Biochemist: A lone tryptophan marks this site on the DEP domain of mouse phosphatidylinositol 3,4,5-trisphosphate-dependent Rac exchanger 1 protein. The binder is an antibody Fv, numbered sequentially along each chain.

The target is: MSKKVNLIKDRRRKLSTVPKCFLGNEFVAWLLEIGEISKTEEGVNLGQALLENGIIHHVSDKHQFKNEQVMYRFRY

The starting design is: VH: QVQLVQSGAEVKKPGASVKVSCKAFGYKFTGSIIHWVRQAPGQGLEWVGWIIPVFDETRYAQKFQGRVTMTRDTSISTAYMELSRLRSDDTAVYYCARYGSQSEPDGPSWGQGTMVTVSS VL: DIQMTQSPSSVSASVGDRVTIACQASQYISNSLNWYQQRPGKAPQLLIYKASTLYSGVPSRFSGSGSGTDFTLTINSLQPEDFATYYCQQSYSPSHTFGGGTKLEIK

Folding the sequences together gives this model.
């Protein structure tokens, strides 16, 4: 899983730092860039599957996986 | 249409290993998660683990830690499950299941199952 | 791993009956609870996810409820094709767990 290191980083959100997170749109863009998917829909479906299987979660909770600037974190 | 095709039935002796394959058709293999689930004759479903093909990352049920290895070959859209140090209570049908998202029209898709029999 | 306890282990019912199957988690799992149906000799099929959301194509006589640790699958007006084994499964933890199953038999 070496290439997701650039995706996962600490991010500023208002007056706090959100540690070890990634953005939904950057996740999908990264998968497209490395050639592992061919359309955004495939990346959104994978992100949603990771959510539904308890592998990632929305850092503020409650959102579906979206190809937007929404923050997610792996549950480890 | 999504289809998962598993390798054929296996008969093994205690102490051996078995490797079951699961070839995916009809979807982007790297855009989903592959689960392995087994079912002993007349018994319930038992989750063995999952692999995320795009990341080559795995998670195993604690019961199988140290005996199971899940791998994949993305060039042929195939996932593998290897179970070592087999014993008679490993006799079961082993299913692979594709998980893209529950909101997809195809939802979770299951392979046909692979019977693994462990006997002296 | 989170333990999932289903009850009853089997139930006998007639066509047209209402049947309720319970599933209890050993710890909090929010609404991350799925229900599967398995007919003899077949692979399982998803019925309900997120505790209460019907999967596409599932008849409305199936419903799910619950949150936290206690969950229920209800089948209203039982049909002949509903005689099968039902499993709950938690996906709250990255390490998933199935319940022991409930076999629904014709009376």
């Amino acid at each position: 899983m070496s290439k997701k290191v650039n995706l996962i980083k600490d991010r500023r959100r208002k007056l706090s730092t959100v540690p070890k997170c990634f953005l939904g749109n950057e996740f999908v863009a990264w998968l497209l860039e490395i050639g592992e998917i061919s359309k955004t829909e495939e990346g959104v479906n994978l992100g949603q599957a990771l959510l539904e299987n308890g592998i990632i979660h929305h850092v503020s909770d409650k959102h579906q996986f979206k190809n937007e600037q929404v923050m997610y974190r792996f549950r480890y | 249409q999504v289809q998962l095709v598993q390798s054929g039935a296996e008969v093994k002796k205690p102490g051996a290993s078995v490797k079951v394959s699961c070839k995916a058709f009809g979807y982007k293999f790297t855009g989903s998660i592959i689960h392995w689930v087994r079912q002993a004759p007349g018994q319930g479903l038992e989750w063995v683990g999952w692999i995320i093909p795009v990341f080559d990352e795995t998670r195993y049920a604690q019961k199988f830690q140290g005996r199971v290895t899940m791998t994949r070959d993305t060039s042929i859209s195939t996932a593998y499950m290897e179970l070592s140090r087999l014993r008679s209570d490993d006799t079961a049908v082993y299913y692979c299941a594709r998980y893209g998202s529950q909101s997809e029209p195809d939802g979770p898709s299951w392979g046909q199952g692979t019977m693994v029999t462990v006997s002296s | 791993d989170i333990q999932m306890t289903q009850s009853p282990s089997s139930v006998s019912a007639s066509v047209g009956d209402r049947v309720t199957i319970a599933c209890q988690a050993s710890q909090y799992i929010s609404n991350s609870l799925n229900w599967y149906q398995q007919r003899p000799g077949k692979a399982p099929q998803l019925l309900i996810y997120k505790a209460s959301t019907l999967y596409s194509g599932v008849p409305s006589r199936f419903s799910g409820s619950g949150s936290g640790t206690d969950f229920t699958l209800t089948i209203n007006s039982l049909q002949p094709e509903d005689f099968a084994t039902y499993y709950c499964q938690q996906s709250y933890s990255p390490s998933h767990t199935f319940g022991g199953g409930t076999k629904l038999e014709i009376k």

Structural biologist: Every structure and binding effect here is computed rather than measured. Each round is judged against the parent, the best design so far.

Biochemist: Light Ser93 grazes target Asn53. Is light S93E likely to gain or lose affinity?

Structural biologist: A gain is predicted, so this becomes the parent. Glutamate brushes target Asn53, Gly54 and Arg75, and attraction to the arginine may explain the benefit.

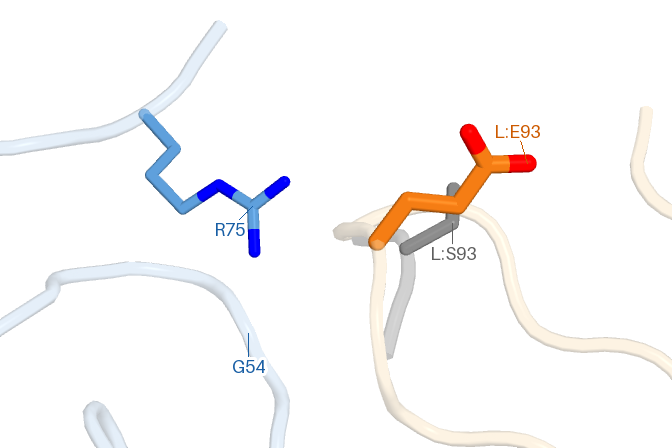
Light S93E, with the old side chain gray, the new one orange, and target Gly54 and Arg75 blue. Each close-up shows one of several predicted models, with close polar atoms joined by dashes; the description keeps to bonds found in a majority of the models.

Biochemist: Heavy Gly31 skims target Glu42, Asn45 and Leu46, heavy Gln102 meets Glu52, and light His96 meets Asn53. Would heavy G31L + heavy Q102Y + light H96Q hurt binding?

Structural biologist: No, they are predicted to help, and all carry forward. Leucine rests against target Ile37 and Glu42, plausibly filling empty space, while the other swaps preserve their hydrogen bonds. No swap can be credited alone.

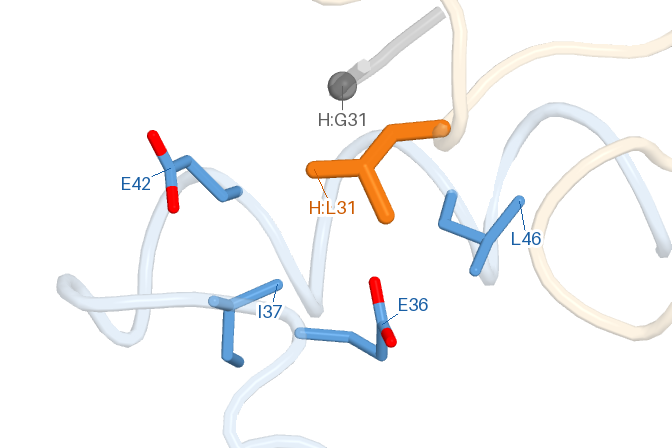
Heavy G31L with target Glu36, Ile37, Glu42 and Leu46.

Biochemist: Light Lys50 lies against target His63. Is light K50T an improvement or a regression?

Structural biologist: Neither; it is predicted on par, so the parent stays. Threonine makes no lasting contact, suggesting the lysine's adds little.

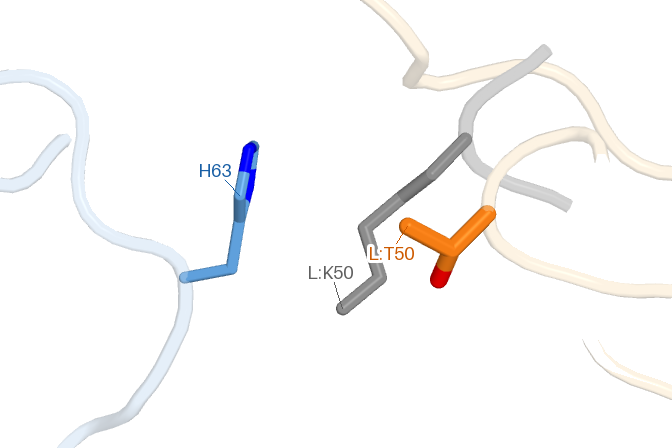
Light K50T with target His63.

Biochemist: Heavy Tyr99 and light Gln96 contact target Asn53, and heavy Tyr102 contacts Glu52. Does heavy Y99F + heavy Y102L + light Q96N gain or lose affinity?

Structural biologist: Predicted affinity holds, and the parent stays. Leucine keeps the Glu52 contacts, but the hold on Asn53 loosens. New heavy-chain packing on target Leu50 and Tyr76 may compensate.

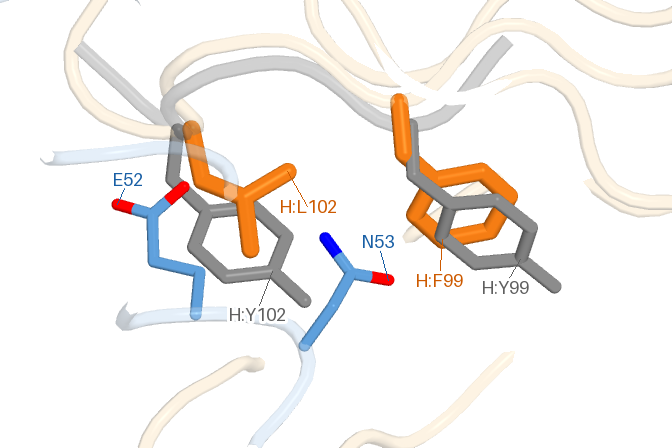
Heavy Y102L and Y99F with target Glu52 and Asn53.

Biochemist: Light Asn31 just reaches target His63. Would light N31D hurt?

Structural biologist: No real effect is expected, and it isn't kept. Aspartate hydrogen-bonds to His63, perhaps only repaying the cost of shedding water.

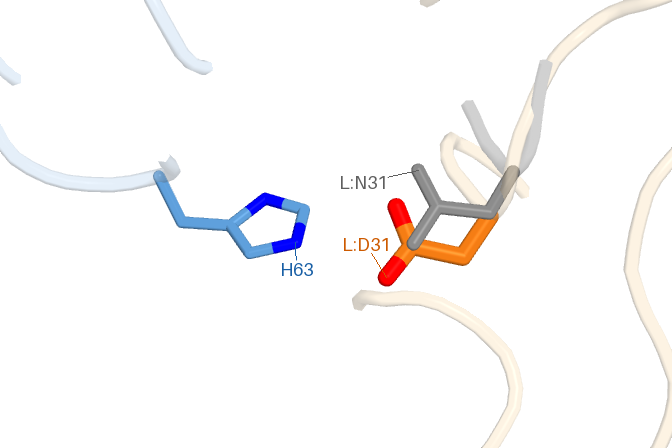
Light N31D with target His63.

Biochemist: Heavy Lys28 salt-bridges target Glu42 and hydrogen-bonds to Glu36's backbone, while heavy Tyr99 leans on Asn53. Is heavy K28N + Y99F an improvement or a regression?

Structural biologist: A predicted improvement, and the new parent. Heavy Asn28 only grazes Glu42, while heavy Phe99's backbone hydrogen-bonds to Asn53. Dropping the hydroxyl may let that loop settle better, though either swap could contribute.

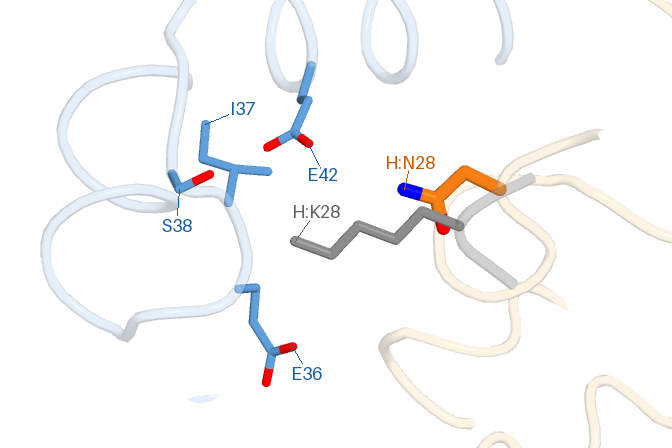
Heavy K28N with target Glu36, Ile37, Ser38 and Glu42.

Biochemist: Heavy Tyr102 sits against target Glu52, and light Ser95 has no stable partner. Does heavy Y102L + light S95T gain or lose affinity?

Structural biologist: Neither, by prediction, so the parent stands. Leucine retains the packing and backbone hydrogen bond with Glu52, so a ring seems unnecessary.

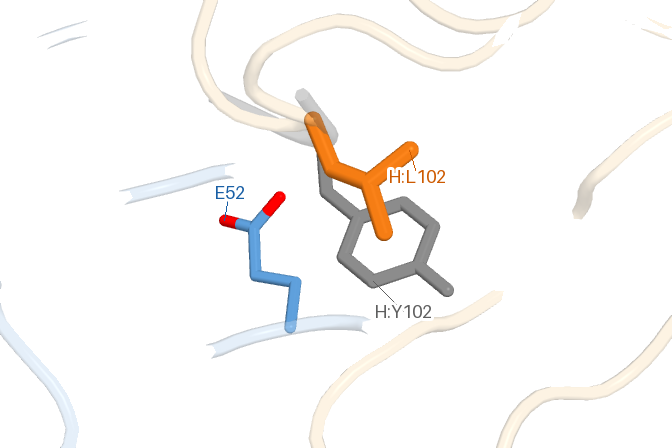
Heavy Y102L with target Glu52.

Biochemist: Heavy Phe99 and light Gln96 both hydrogen-bond with target Asn53. Would heavy F99Y + light Q96N hurt?

Structural biologist: Yes, the pair is predicted to hurt and is dropped. Asparagine keeps its bond, but tyrosine trades the backbone bond for packing. Light Q96N appeared alongside phenylalanine in a neutral round, so perhaps phenylalanine helps while the shorter amide costs something.

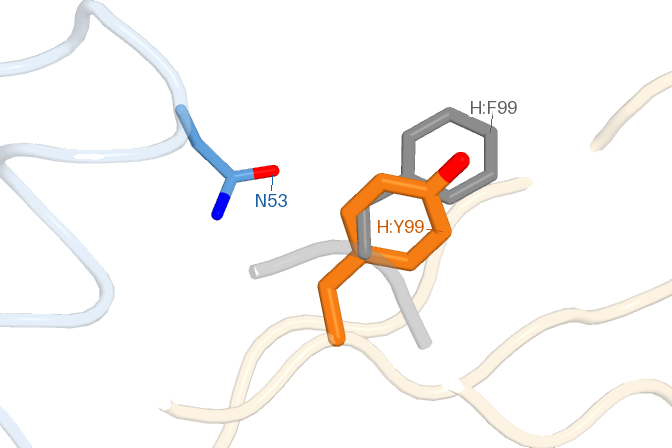
Heavy F99Y with target Asn53.

Biochemist: Heavy Ile33 nestles against target Ala49, Leu50 and Asn53, and heavy Phe55 against Leu15, Trp30, Leu31 and Leu46. Heavy Phe99 bonds to Asn53. Is heavy I33S + F55M + F99Y an improvement or a regression?

Structural biologist: A large predicted regression, so it is discarded. Serine scarcely reaches the target, methionine shifts to target Lys4, Ile8, Phe27, Trp30 and Phe74, and heavy His35 loses its bond to Asn53. Disturbing two hydrophobic anchors together is the likely cause.

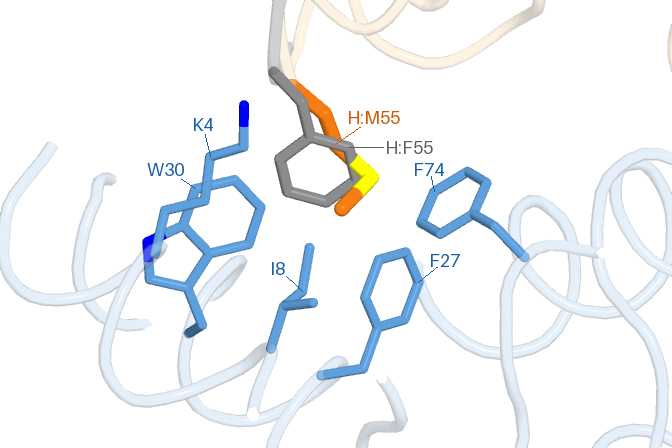
Heavy F55M with target Lys4, Ile8, Phe27, Trp30 and Phe74, the old binder overlaid on the new pose.

Biochemist: Light Tyr92 packs and bonds with target His57, while light Glu93 brushes Asn53 and Gly54. Does light Y92D + E93T gain or lose affinity?

Structural biologist: Affinity is expected to hold, and the parent stays. Aspartate hydrogen-bonds to His57 and salt-bridges target Arg75, while threonine makes only glancing contact. The new charge may simply replace the one removed next door.

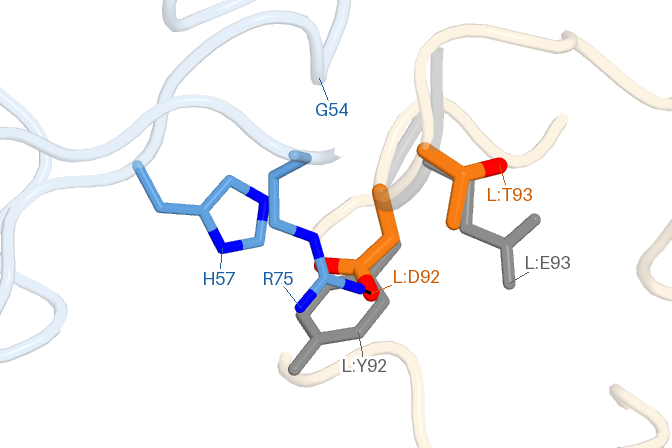
Light Y92D and E93T with target Gly54, His57 and Arg75.

Biochemist: Heavy Ile33 covers target Ala49, Leu50 and Asn53, and light Pro94 covers Gly54, Ile55 and Arg75. Would heavy I33N + light P94W hurt?

Structural biologist: Yes, predicted binding falls sharply, and neither is kept. Asparagine hydrogen-bonds to Asn53, while tryptophan bonds to the target backbone and meets Tyr76. However, heavy Phe55 leaves its leucine partners. The polar bonds probably cannot replace the lost hydrophobic fit, though either swap could be responsible.

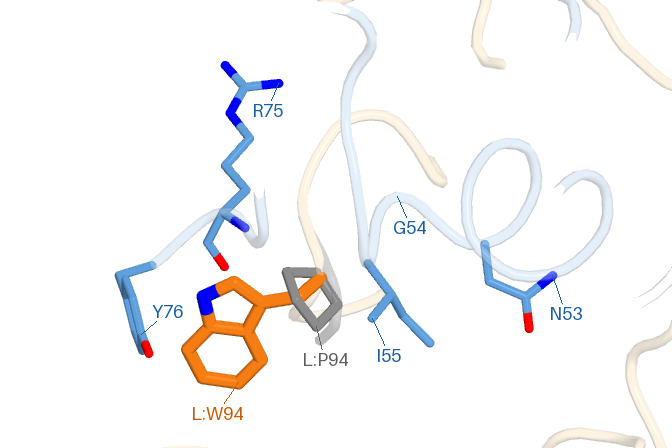
Light P94W with target Asn53, Gly54, Ile55, Arg75 and Tyr76.

Biochemist: Heavy Phe55 occupies the target's Trp30 patch, light Lys50 skims Glu52 and His63, and light Tyr92 contacts His57. Is heavy F55M + light K50T + light Y92N an improvement or a regression?

Structural biologist: A predicted regression, so the parent remains. Methionine touches target Phe27, Trp30 and Phe74 but misses the leucines, threonine loses contact, and asparagine's backbone bonds to Arg75. Both light positions tolerated earlier swaps, which points toward the lost heavy-chain ring without proving it.

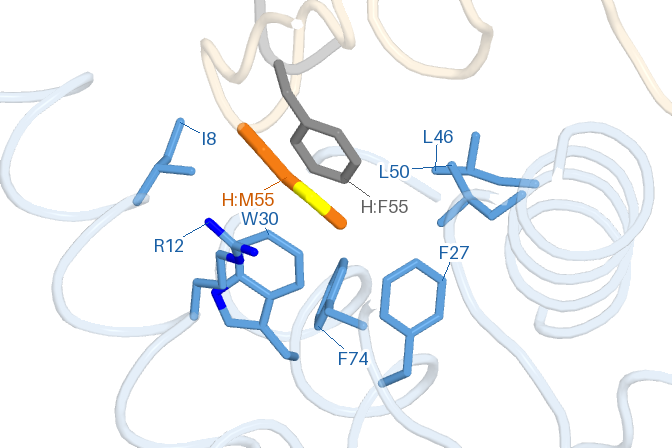
Heavy F55M with target Ile8, Arg12, Phe27, Trp30, Leu46, Leu50 and Phe74.

Biochemist: Heavy Trp50 rests on target Ile55, heavy Ile52 grazes Leu15, Leu50 and Ile55, and heavy Phe99 bonds to Asn53. Does heavy W50F + I52V + F99I gain or lose affinity?

Structural biologist: A loss is predicted, and they are dropped. The new phenylalanine still meets Ile55 and valine meets Leu50, but isoleucine only brushes Asn53, and heavy Phe55 slips off its leucines. Smaller side chains may seat the binder differently.

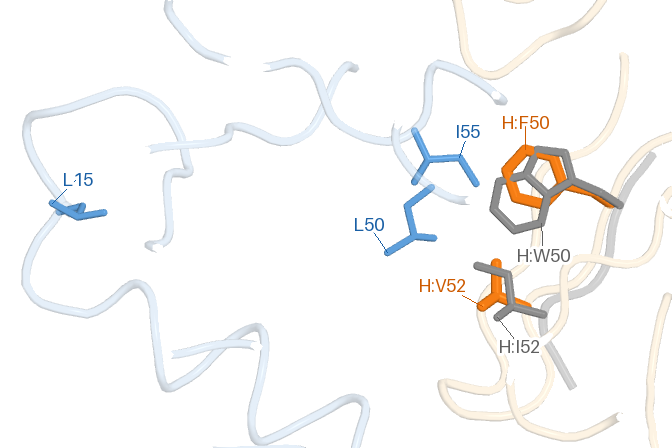
Heavy I52V and W50F with target Leu15, Leu50 and Ile55.

Biochemist: Heavy Glu57 lies against target Leu15. Would heavy E57Q hurt?

Structural biologist: No real effect is predicted, so the parent stays. Glutamine also lies against Leu15, suggesting the charge is dispensable.

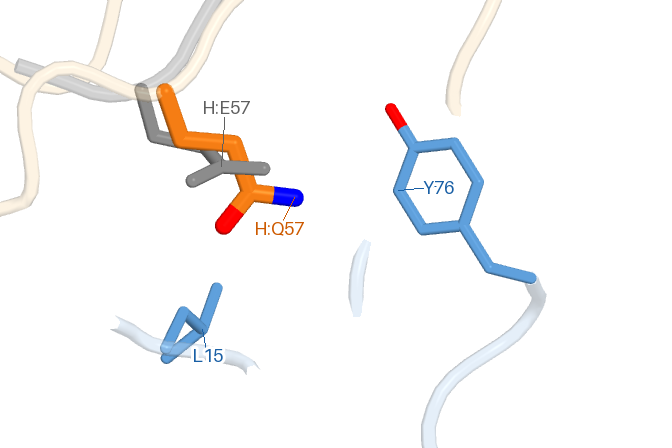
Heavy E57Q with target Leu15 and Tyr76.

Biochemist: Heavy Ile33 presses on target Ala49, Leu50 and Asn53, while heavy Arg59 skims Arg75 and Tyr76. Is heavy I33Q + R59I an improvement or a regression?

Structural biologist: A large predicted regression, and it is discarded. The binder cannot be placed reliably, so contacts offer no explanation, though the result resembles the other rounds that made heavy position 33 polar.

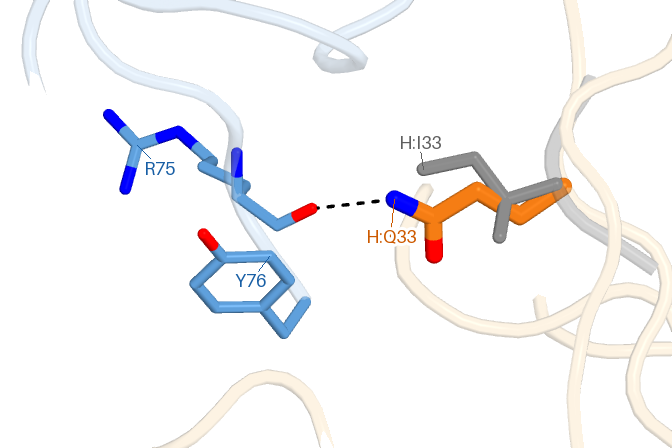
Heavy I33Q with target Arg75 and Tyr76, the old binder overlaid on the new pose.

Biochemist: Which design is best overall?

Structural biologist: The one carrying heavy K28N + G31L + Y99F + Q102Y and light S93E + H96Q. It is predicted to bind far better than the start, with a confidently modelled interface.

Its sequence is: VH: QVQLVQSGAEVKKPGASVKVSCKAFGYNFTLSIIHWVRQAPGQGLEWVGWIIPVFDETRYAQKFQGRVTMTRDTSISTAYMELSRLRSDDTAVYYCARFGSYSEPDGPSWGQGTMVTVSS VL: DIQMTQSPSSVSASVGDRVTIACQASQYISNSLNWYQQRPGKAPQLLIYKASTLYSGVPSRFSGSGSGTDFTLTINSLQPEDFATYYCQQSYEPSQTFGGGTKLEIK

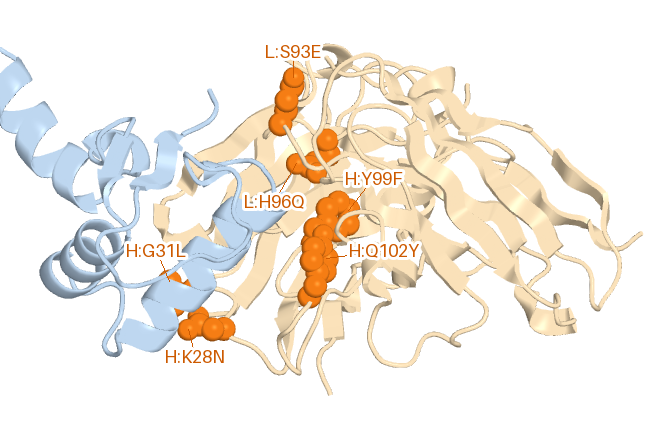
The final complex, with the target pale blue, the binder pale orange, and side chains changed from the start as orange spheres.

Biochemist: What does this target want from a binder?

Structural biologist: The predictions favor hydrophobic anchors: heavy Ile33 against target Ala49 and Leu50, and aromatic heavy Phe55 among Trp30 and the nearby leucines. Heavy Trp50 on target Ile55, heavy Leu31 on Ile37 and compact light Pro94 accompany them, though none of these positions is tested alone.

They also favor hydrogen bonds around target Asn53, from heavy His35, the backbone of heavy Phe99 and light Gln96, plus an acidic light-chain residue near target Arg75. Heavy positions 57 and 102 and light positions 31 and 50 tolerate the alternatives tried, and an extra hydrogen bond need not help. The combinations to avoid are those that make heavy position 33 polar, put methionine at heavy 55, shrink heavy 50, 52 and 99 together, or pair heavy Tyr99 with light Asn96.